Engineer: How does a nanobody grip a surface that mixes greasy side chains with charged groups that are costly to take out of water? The target is a phosphotyrosine protein phosphatase I domain-containing protein.

Target: MDEVQRKILFVCYGNACRSIMAEALARHYLGSSIQAASAGIAPLGHIPENTLLVLEELEVPSMGLHSKSIDAVPLDRFDCIINLSDMPLQAFIPRRFHDKVVDCHIQDPFGGSLDTYRKTRDLIEQVITNKLSGW

Starting nanobody: EVQLQASGGGLVQPGGSLRLSCAASGITVGTYHMSWYRQAPGKQREVVATILIVGKLGYQDSVEGRFTISRDMAKNTVYLQMNSLKPEDTAVYFCNALRTGPGRRNYWGQGTQVTVSS

Here is the predicted structure of the unmutated complex.
């Protein structure tokens, strides 16, 4: 029995591109099944325009999304932590949460063209719809 | 050619200290995320400590408070100061340099053995 959705935290380096896209896409496609949040190992502190633009292209809402540090996130509330970066997340979170971590590296689009952001968005969409849809 | 030369390992009694050094050539340590990993026999390699390009430090819980990662830009070297060593710290320790994004680079040094036993 669960009236409680599964809670997923998406993590990347800056919480500005990949994990923002993942939070938005997961909320949009799987919001009846999961609760999505995101965080960064070293947060940028704002969301680049290209991140918002590529979400808008798919009519995916981005309201309420913020760049924030994993240090400010109550990790005990999450069932799964998806590491979208190739950073060693285990160095930045307590060991008791390491079994929750799933590594799913997506190349960082930061500093790239709008097309690079689109490709990143599309890869994350595939991860969301193909790997997490039955959660 | 990029080389990460790890040194400073050895045999030490419980409670002792060692300082590992990772001298880099072919890269500048300040432009890479630098980490120490370790691998004990029969176990998976695990991260021990990381210093990000921006200077943020990360440590595995089991070593926090006992180990300190640092870097010396002038010597192009990364250090791991290991204090209050325990038998469970016995492992081969590896230095890693990572730059992410387009043009990703990931370099590993040869390991240095640390053995903590009476």
């Amino acid at each position: 029995m669960d009236e409680v959705q599964r809670k997923i935290l998406f993590v990347c380096y800056g919480n500005a591109c990949r994990s923002i896209m993942a939070e938005a896409l997961a909320r949009h496609y799987l919001g009846s099944s999961i609760q999505a949040a995101s965080a960064g190992i070293a947060p940028l502190g704002h969301i680049p325009e290209n991140t918002l633009l590529v979400l808008e292209e798919l009519e995916v809402p981005s309201m309420g999304l913020h760049s924030k540090s994993i240090d400010a996130v109550p990790l005990d509330r999450f069932d799964c932590i998806i590491n979208l970066s190739d950073m060693p997340l285990q160095a930045f979170i307590p060991r008791r949460f390491h079994d929750k971590v799933v590594d799913c590296h997506i190349q960082d689009p930061f500093g790239g063209s709008l097309d690079t952001y689109r490709k990143t968005r599309d890869l994350i969409e595939q991860v969301i719809t193909n790997k997490l849809s039955g959660w | 050619e990029v080389q990460l030369q790890a040194s400073g390992g050895g045999l030490v009694q419980p409670g002792g200290s060692l300082r590992l050094s990772c001298a880099a050539s072919g890269i500048t340590v300040g432009t890479y995320h630098m980490s120490w990993y370790r691998q004990a026999p029969g176990k998976q390699r695990e991260v021990v400590a990381t210093i990000l390009i921006v200077g943020k430090l990360g440590y595995q819980d089991s070593v926090e408070g006992r180990f300190t990662i640092s870097r010396d830009m002038a010597k192009n070297t990364v250090y791991l100061q290991m204090n209050s060593l325990k038998p469970e710290d016995t492992a081969v320790y590896f230095c890693n340099a990572l730059r992410t994004g387009p043009g990703r680079r990931n370099y590993w040094g040869q390991g240095t053995q640390v053995t903590v036993s009476s």

Analyst: The structures and outcomes here are all computed predictions, plausible but unconfirmed by measurement. Numbering runs sequentially along each chain, without an antibody scheme.

Engineer: Classify the effect of L52Y, in the binder's CDR2, on affinity: enhancing, neutral or detrimental?

Analyst: Strongly detrimental, as predicted. Leu52 rests against the target's Tyr13 and Phe92, whereas the mutant has no reliable placement. Tyrosine may fit poorly between those rings.

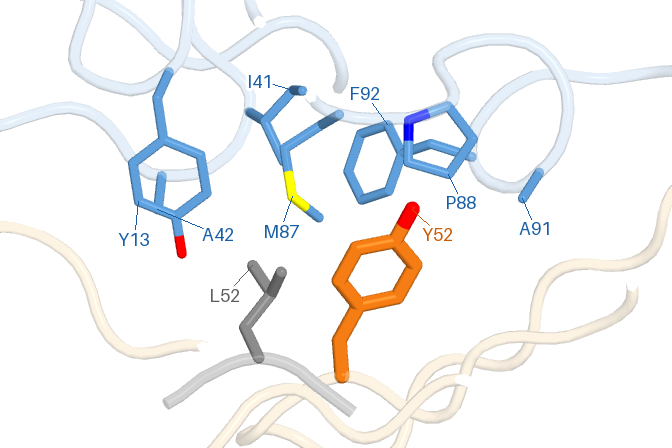
L52Y, with the old side chain gray, the new one orange and target residues, including Tyr13 and Phe92, blue. The close-ups each come from a single predicted structure, whose polar contacts are dashed; only those that persist from model to model count as bonds in the text.

Engineer: Your verdict on L52R with L98Y in CDR3: a help, a hindrance or neither?

Analyst: A large predicted hindrance. Leu52 meets the target's aromatic rings and Leu98 its Asp86, but this mutant cannot be positioned with confidence. Burying arginine's charge could be costly, though the tyrosine may share the blame.

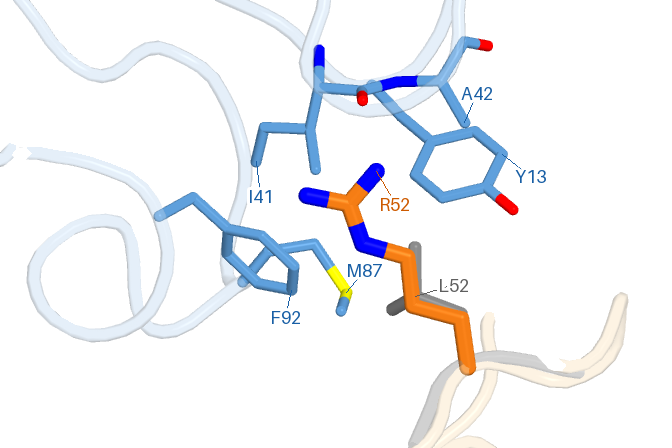
L52R overlaid on the earlier pose, near target Tyr13 and Phe92.

Engineer: Are K56R and Y59N in CDR2, plus L98E, likely to make the binder stickier?

Analyst: No, it is expected to be far less sticky, with no dependable arrangement. Originally, Lys56 pairs with target Asp71, hydrogen-bonds to Ile41's backbone and touches Phe92, while binder Tyr59 shares a backbone hydrogen bond with target Ala91. Glu98 might repel target Asp86, but the three effects cannot be separated.

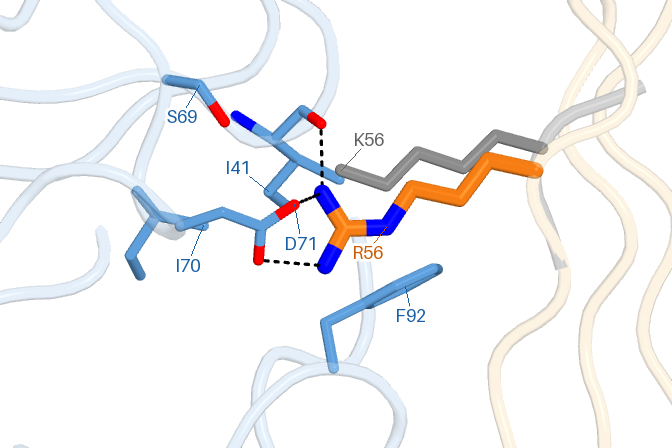
K56R beside target Ile41, Asp71 and Phe92.

Engineer: Is K56L with G58N, both in CDR2, likely to hurt the interaction?

Analyst: Yes, badly, according to the prediction, which leaves the docking uncertain. Leucine cannot reproduce Lys56's salt bridge or side-chain hydrogen bond. Gly58 grazes target Ala91 and Phe92, where asparagine may lack room.

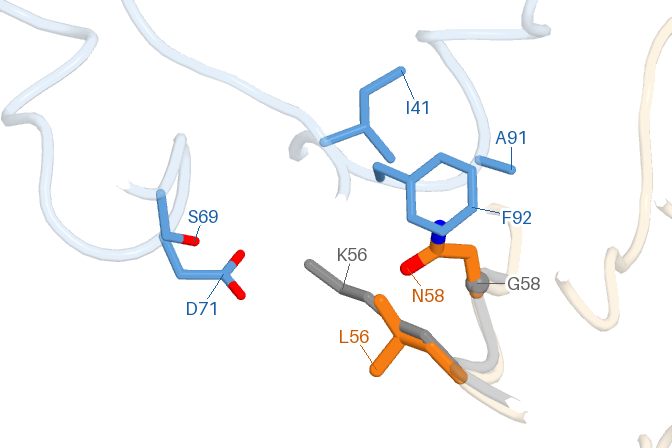
G58N and K56L overlaid on the earlier pose, with target Asp71, Ala91 and Phe92.

Engineer: I need a binder at least as good as the current lead, still the starting design. Does P102L in CDR3 clear that bar?

Analyst: Yes, it is predicted to surpass it, and becomes the current lead. Pro102 brushes target Gln107 and Asp108. Leucine extends that light contact along Pro109 through Gly112 and to Thr116. Its longer reach or freer backbone may help.

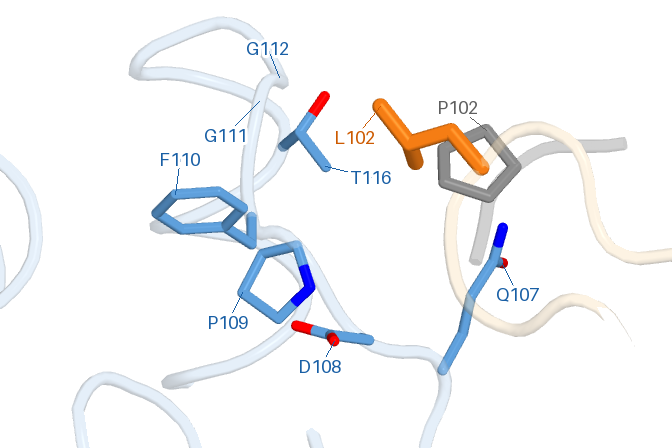
P102L alongside target Gln107 through Gly112 and Thr116.

Engineer: How would you classify L98Q with L102H?

Analyst: Detrimental to modelled affinity. Gln98 turns leucine's contact with target Asp86 into hydrogen bonds to its backbone and side chain, His102 still only skims the target loop, and binder Tyr37 gains contact with target Pro88. These contacts don't explain the decline.

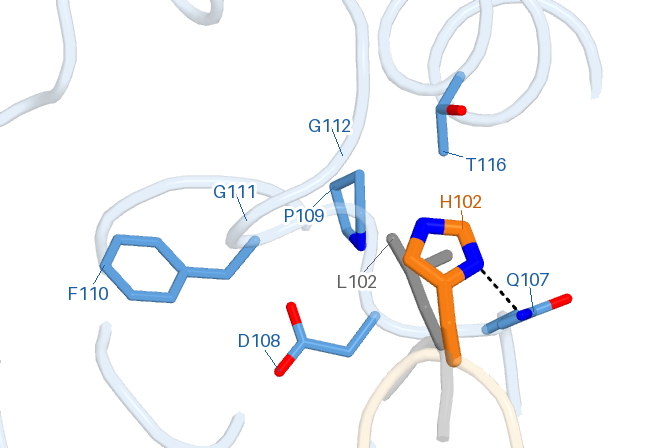
L102H near target Asp108, Phe110 and Gly112.

Engineer: Do G58M, L98H and CDR3's R104H together help or hinder?

Analyst: They are predicted to hinder greatly, leaving no trustworthy binding geometry. Leu98 and Arg104 both meet target Asp86, the arginine through a salt bridge that mostly neutral histidine would struggle to keep. Methionine also adds bulk where glycine has none. Any of these could matter.

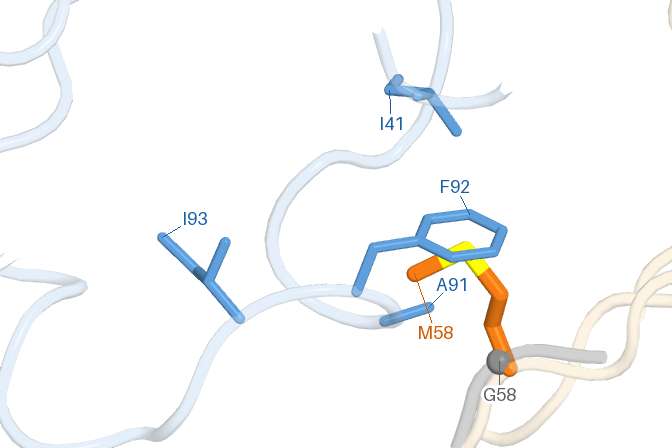
G58M overlaid on the earlier pose, by target Ala91 and Phe92.

Engineer: Is T100N with L102I, both in CDR3, likely to make it stickier?

Analyst: No, predicted binding is about unchanged. Position 100 shifts from target Asp86 to Tyr13 and Asp108, and Ile102 trades leucine's scattered touches for firmer contact with Gly112. Binder Leu98 reaches target Met87, and binder Gly101's backbone bonds to Asp108. The extra contacts bring no clear gain, so the current lead stays.

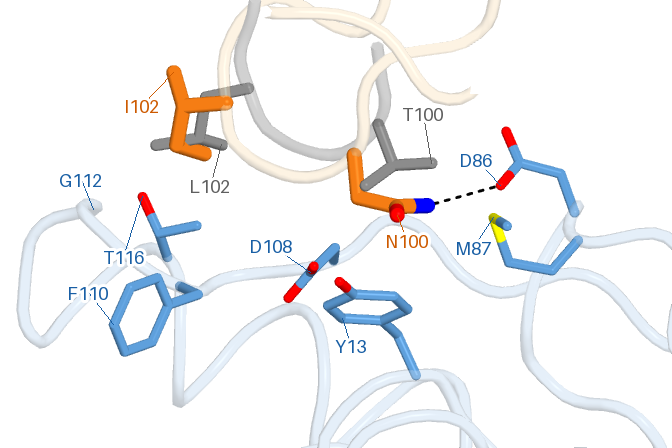
L102I and T100N with target Tyr13, Asp86, Asp108 and Gly112.

Engineer: Would T50L in CDR2 with G103D in CDR3 hurt?

Analyst: No, the pair is expected to help, and both carry forward. Thr50 touches target Phe92, while Leu50 also nestles against Met87 and Pro88. Position 103 makes no lasting contact either way. Better coverage of that hydrophobic patch is a plausible reason, but neither substitution appears alone.

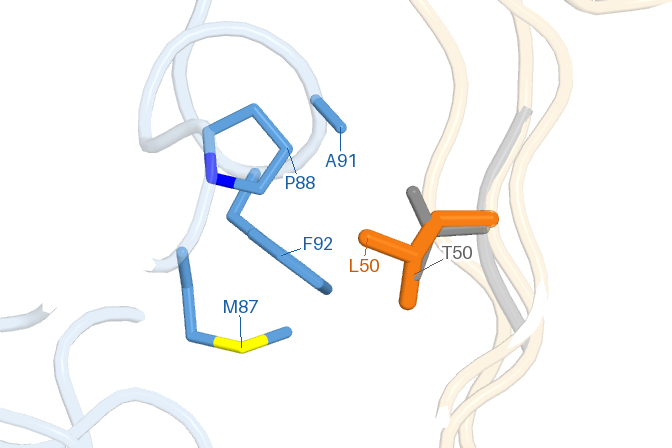
T50L among target Met87, Pro88, Ala91 and Phe92.

Engineer: Does a mutant with L57Y in CDR2, plus G101P and R104H in CDR3, at least match the current lead?

Analyst: No, its predicted binding falls short. Arg104's salt bridge with target Asp86 fades to a glancing touch. Position 57 stays marginal at target Phe92, and position 101 keeps a faint contact with Asp108 but loses Gln107. The missing charge or a stiffer loop could be responsible.

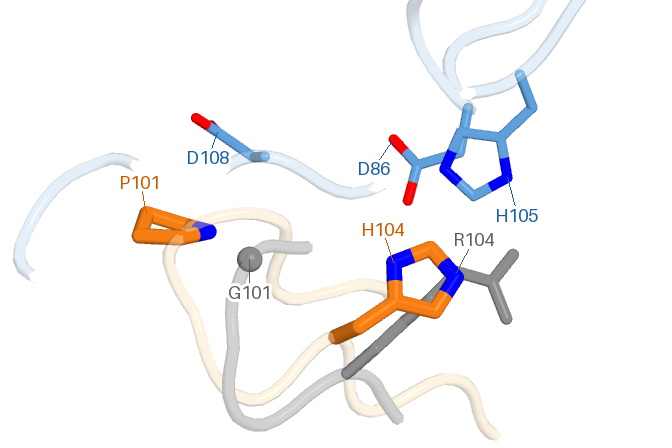
R104H and G101P near target Asp86, His105 and Asp108.

Engineer: Classify L52F, G58K and Y59R together, all in CDR2.

Analyst: Severely detrimental in the prediction, with no credible placement. The original residues lie along target Tyr13, Ala91 and Phe92. Added bulk and charge may suit that largely nonpolar surface poorly.

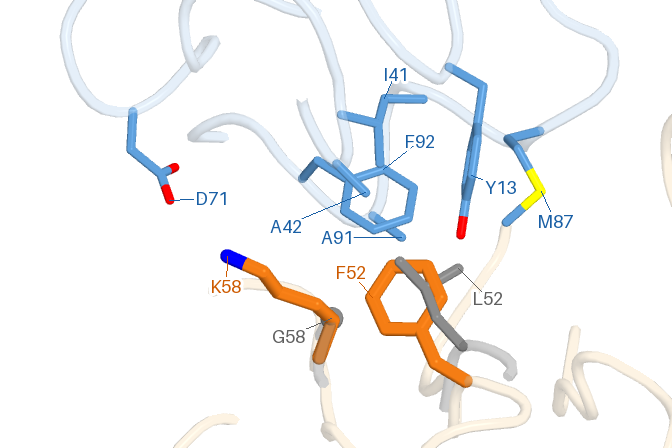
L52F and G58K with target Tyr13, Ala91 and Phe92.

Engineer: And L102H alone: help, hindrance or neither?

Analyst: Neither, really, as modelled, so leucine stays. In place of its light touches, His102 makes backbone hydrogen bonds with target Asp108 and Phe110 and leans on Gly112 and Thr116. Elsewhere, gains at target Met87 and Asp108 come with losses at Ala91, Tyr13 and Pro94, perhaps cancelling out. This hints that L98Q contributes to the earlier pair's decline, though the background differs.

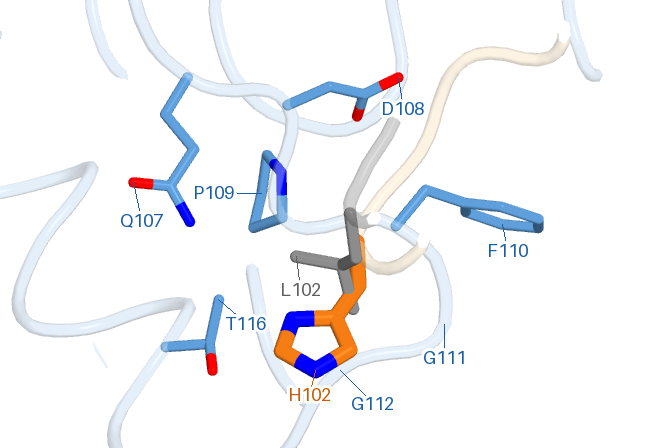
L102H beside target Asp108, Phe110, Gly112 and Thr116.

Engineer: Would L52I with K56H be stickier?

Analyst: No, far less sticky by prediction. Ile52 keeps target Tyr13 but loses Phe92. His56 keeps Phe92 but loses both the Asp71 salt bridge and the Ile41 hydrogen bond. Leucine's shape, lysine's reach and charge, or both probably matter.

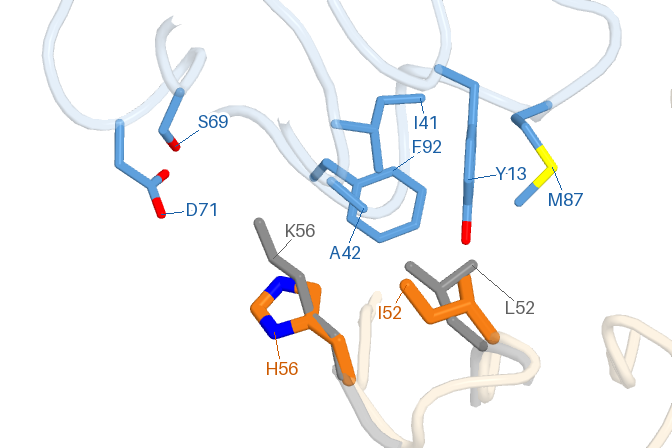
L52I and K56H with target Tyr13, Ile41, Asp71 and Phe92.

Engineer: Is H33D in CDR1, with L98Q and R104Y, likely to hurt?

Analyst: No, it is predicted to help, and all three join the current lead. His33 lies against target Tyr13 and Met87, whereas Asp33 touches Tyr13 and hydrogen-bonds to it, presumably at the hydroxyl. Gln98 replaces a now faint leucine contact with a hydrogen bond to target Asp86, while Tyr104 gives up the salt bridge there.

Binder Asp61 gains a salt bridge with target Arg95, and binder Thr100 meets Tyr13 and bonds to Asp108, although other contacts with target Ala91, Tyr13 and Pro94 lapse. The new polar network may explain the gain, but the credit belongs to the set.

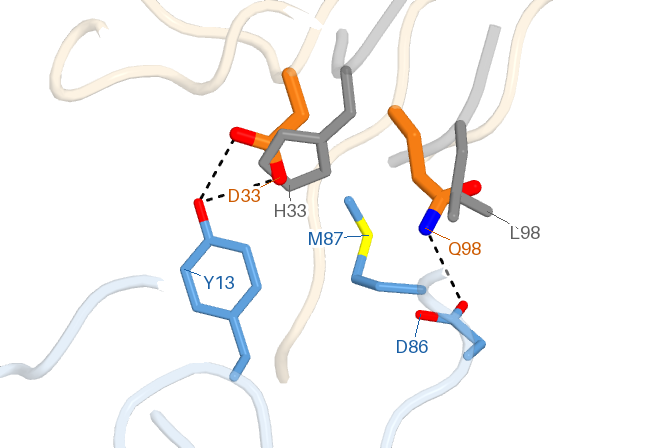
H33D and L98Q with target Tyr13, Asp86 and Met87.

Engineer: Does D33M clear the bar set by that lead?

Analyst: No, it is predicted to fall far short, and its position on the target becomes uncertain. Methionine lacks the carboxylate that bonds to target Tyr13, suggesting that this polar pairing matters here.

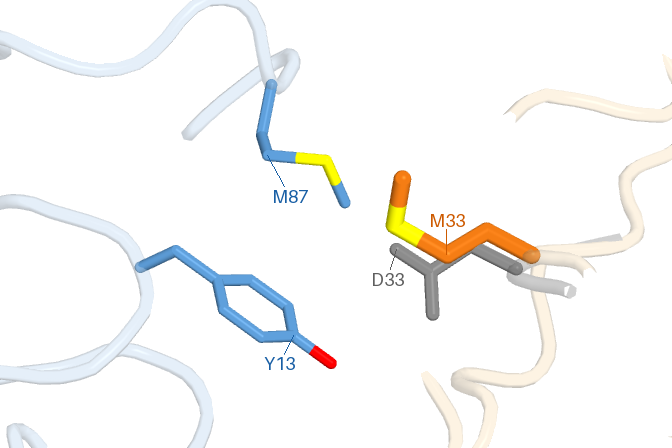
D33M beside target Tyr13 and Met87.

Engineer: Which design is best overall?

Analyst: The one carrying H33D, T50L, L98Q, P102L, G103D and R104Y. It is predicted to be far better than the start, with a confidently modelled interface.

Final sequence: EVQLQASGGGLVQPGGSLRLSCAASGITVGTYDMSWYRQAPGKQREVVALILIVGKLGYQDSVEGRFTISRDMAKNTVYLQMNSLKPEDTAVYFCNAQRTGLDYRNYWGQGTQVTVSS

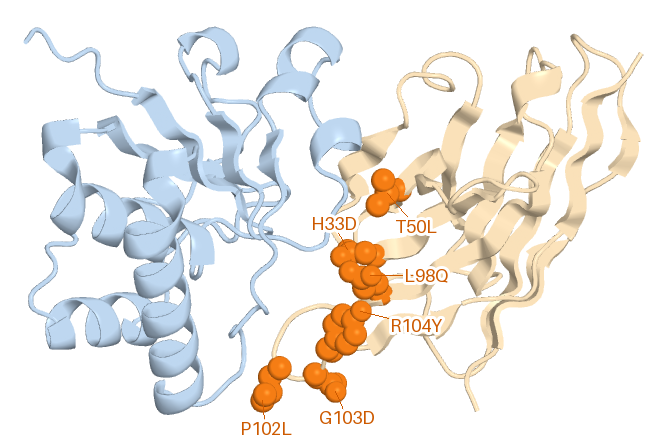
The final complex, target pale blue and binder pale orange, with side chains that differ from the start as orange spheres.

Engineer: What does this target want from a binder?

Analyst: The predictions favor a hydrophobic center with well-placed polar partners around it. Binder Val47, Leu50 and Leu52 cover target Pro88 and Phe92. Binder Lys56 supplies a long, positive side chain for Asp71 and Ile41's backbone, and binder Tyr59 pairs its backbone with Ala91's. On the polar side, the binder's Asp33, Asp61, Gln98 and Thr100 engage the target's Tyr13, Arg95, Asp86 and Asp108, respectively. Binder Leu102 ends up backbone-bonded to target Phe110, and histidine does about as well there in an earlier lead.

The predictions disfavor tyrosine at binder position 52 and methionine at 33. Every mutant altering Leu52, Lys56, Gly58 or Tyr59 fares much worse, though mostly with several substitutions at once. Nor do they reward every added hydrogen bond: Gln98 appears in both a losing and a winning combination, so a polar substitution is best judged together with its neighbors.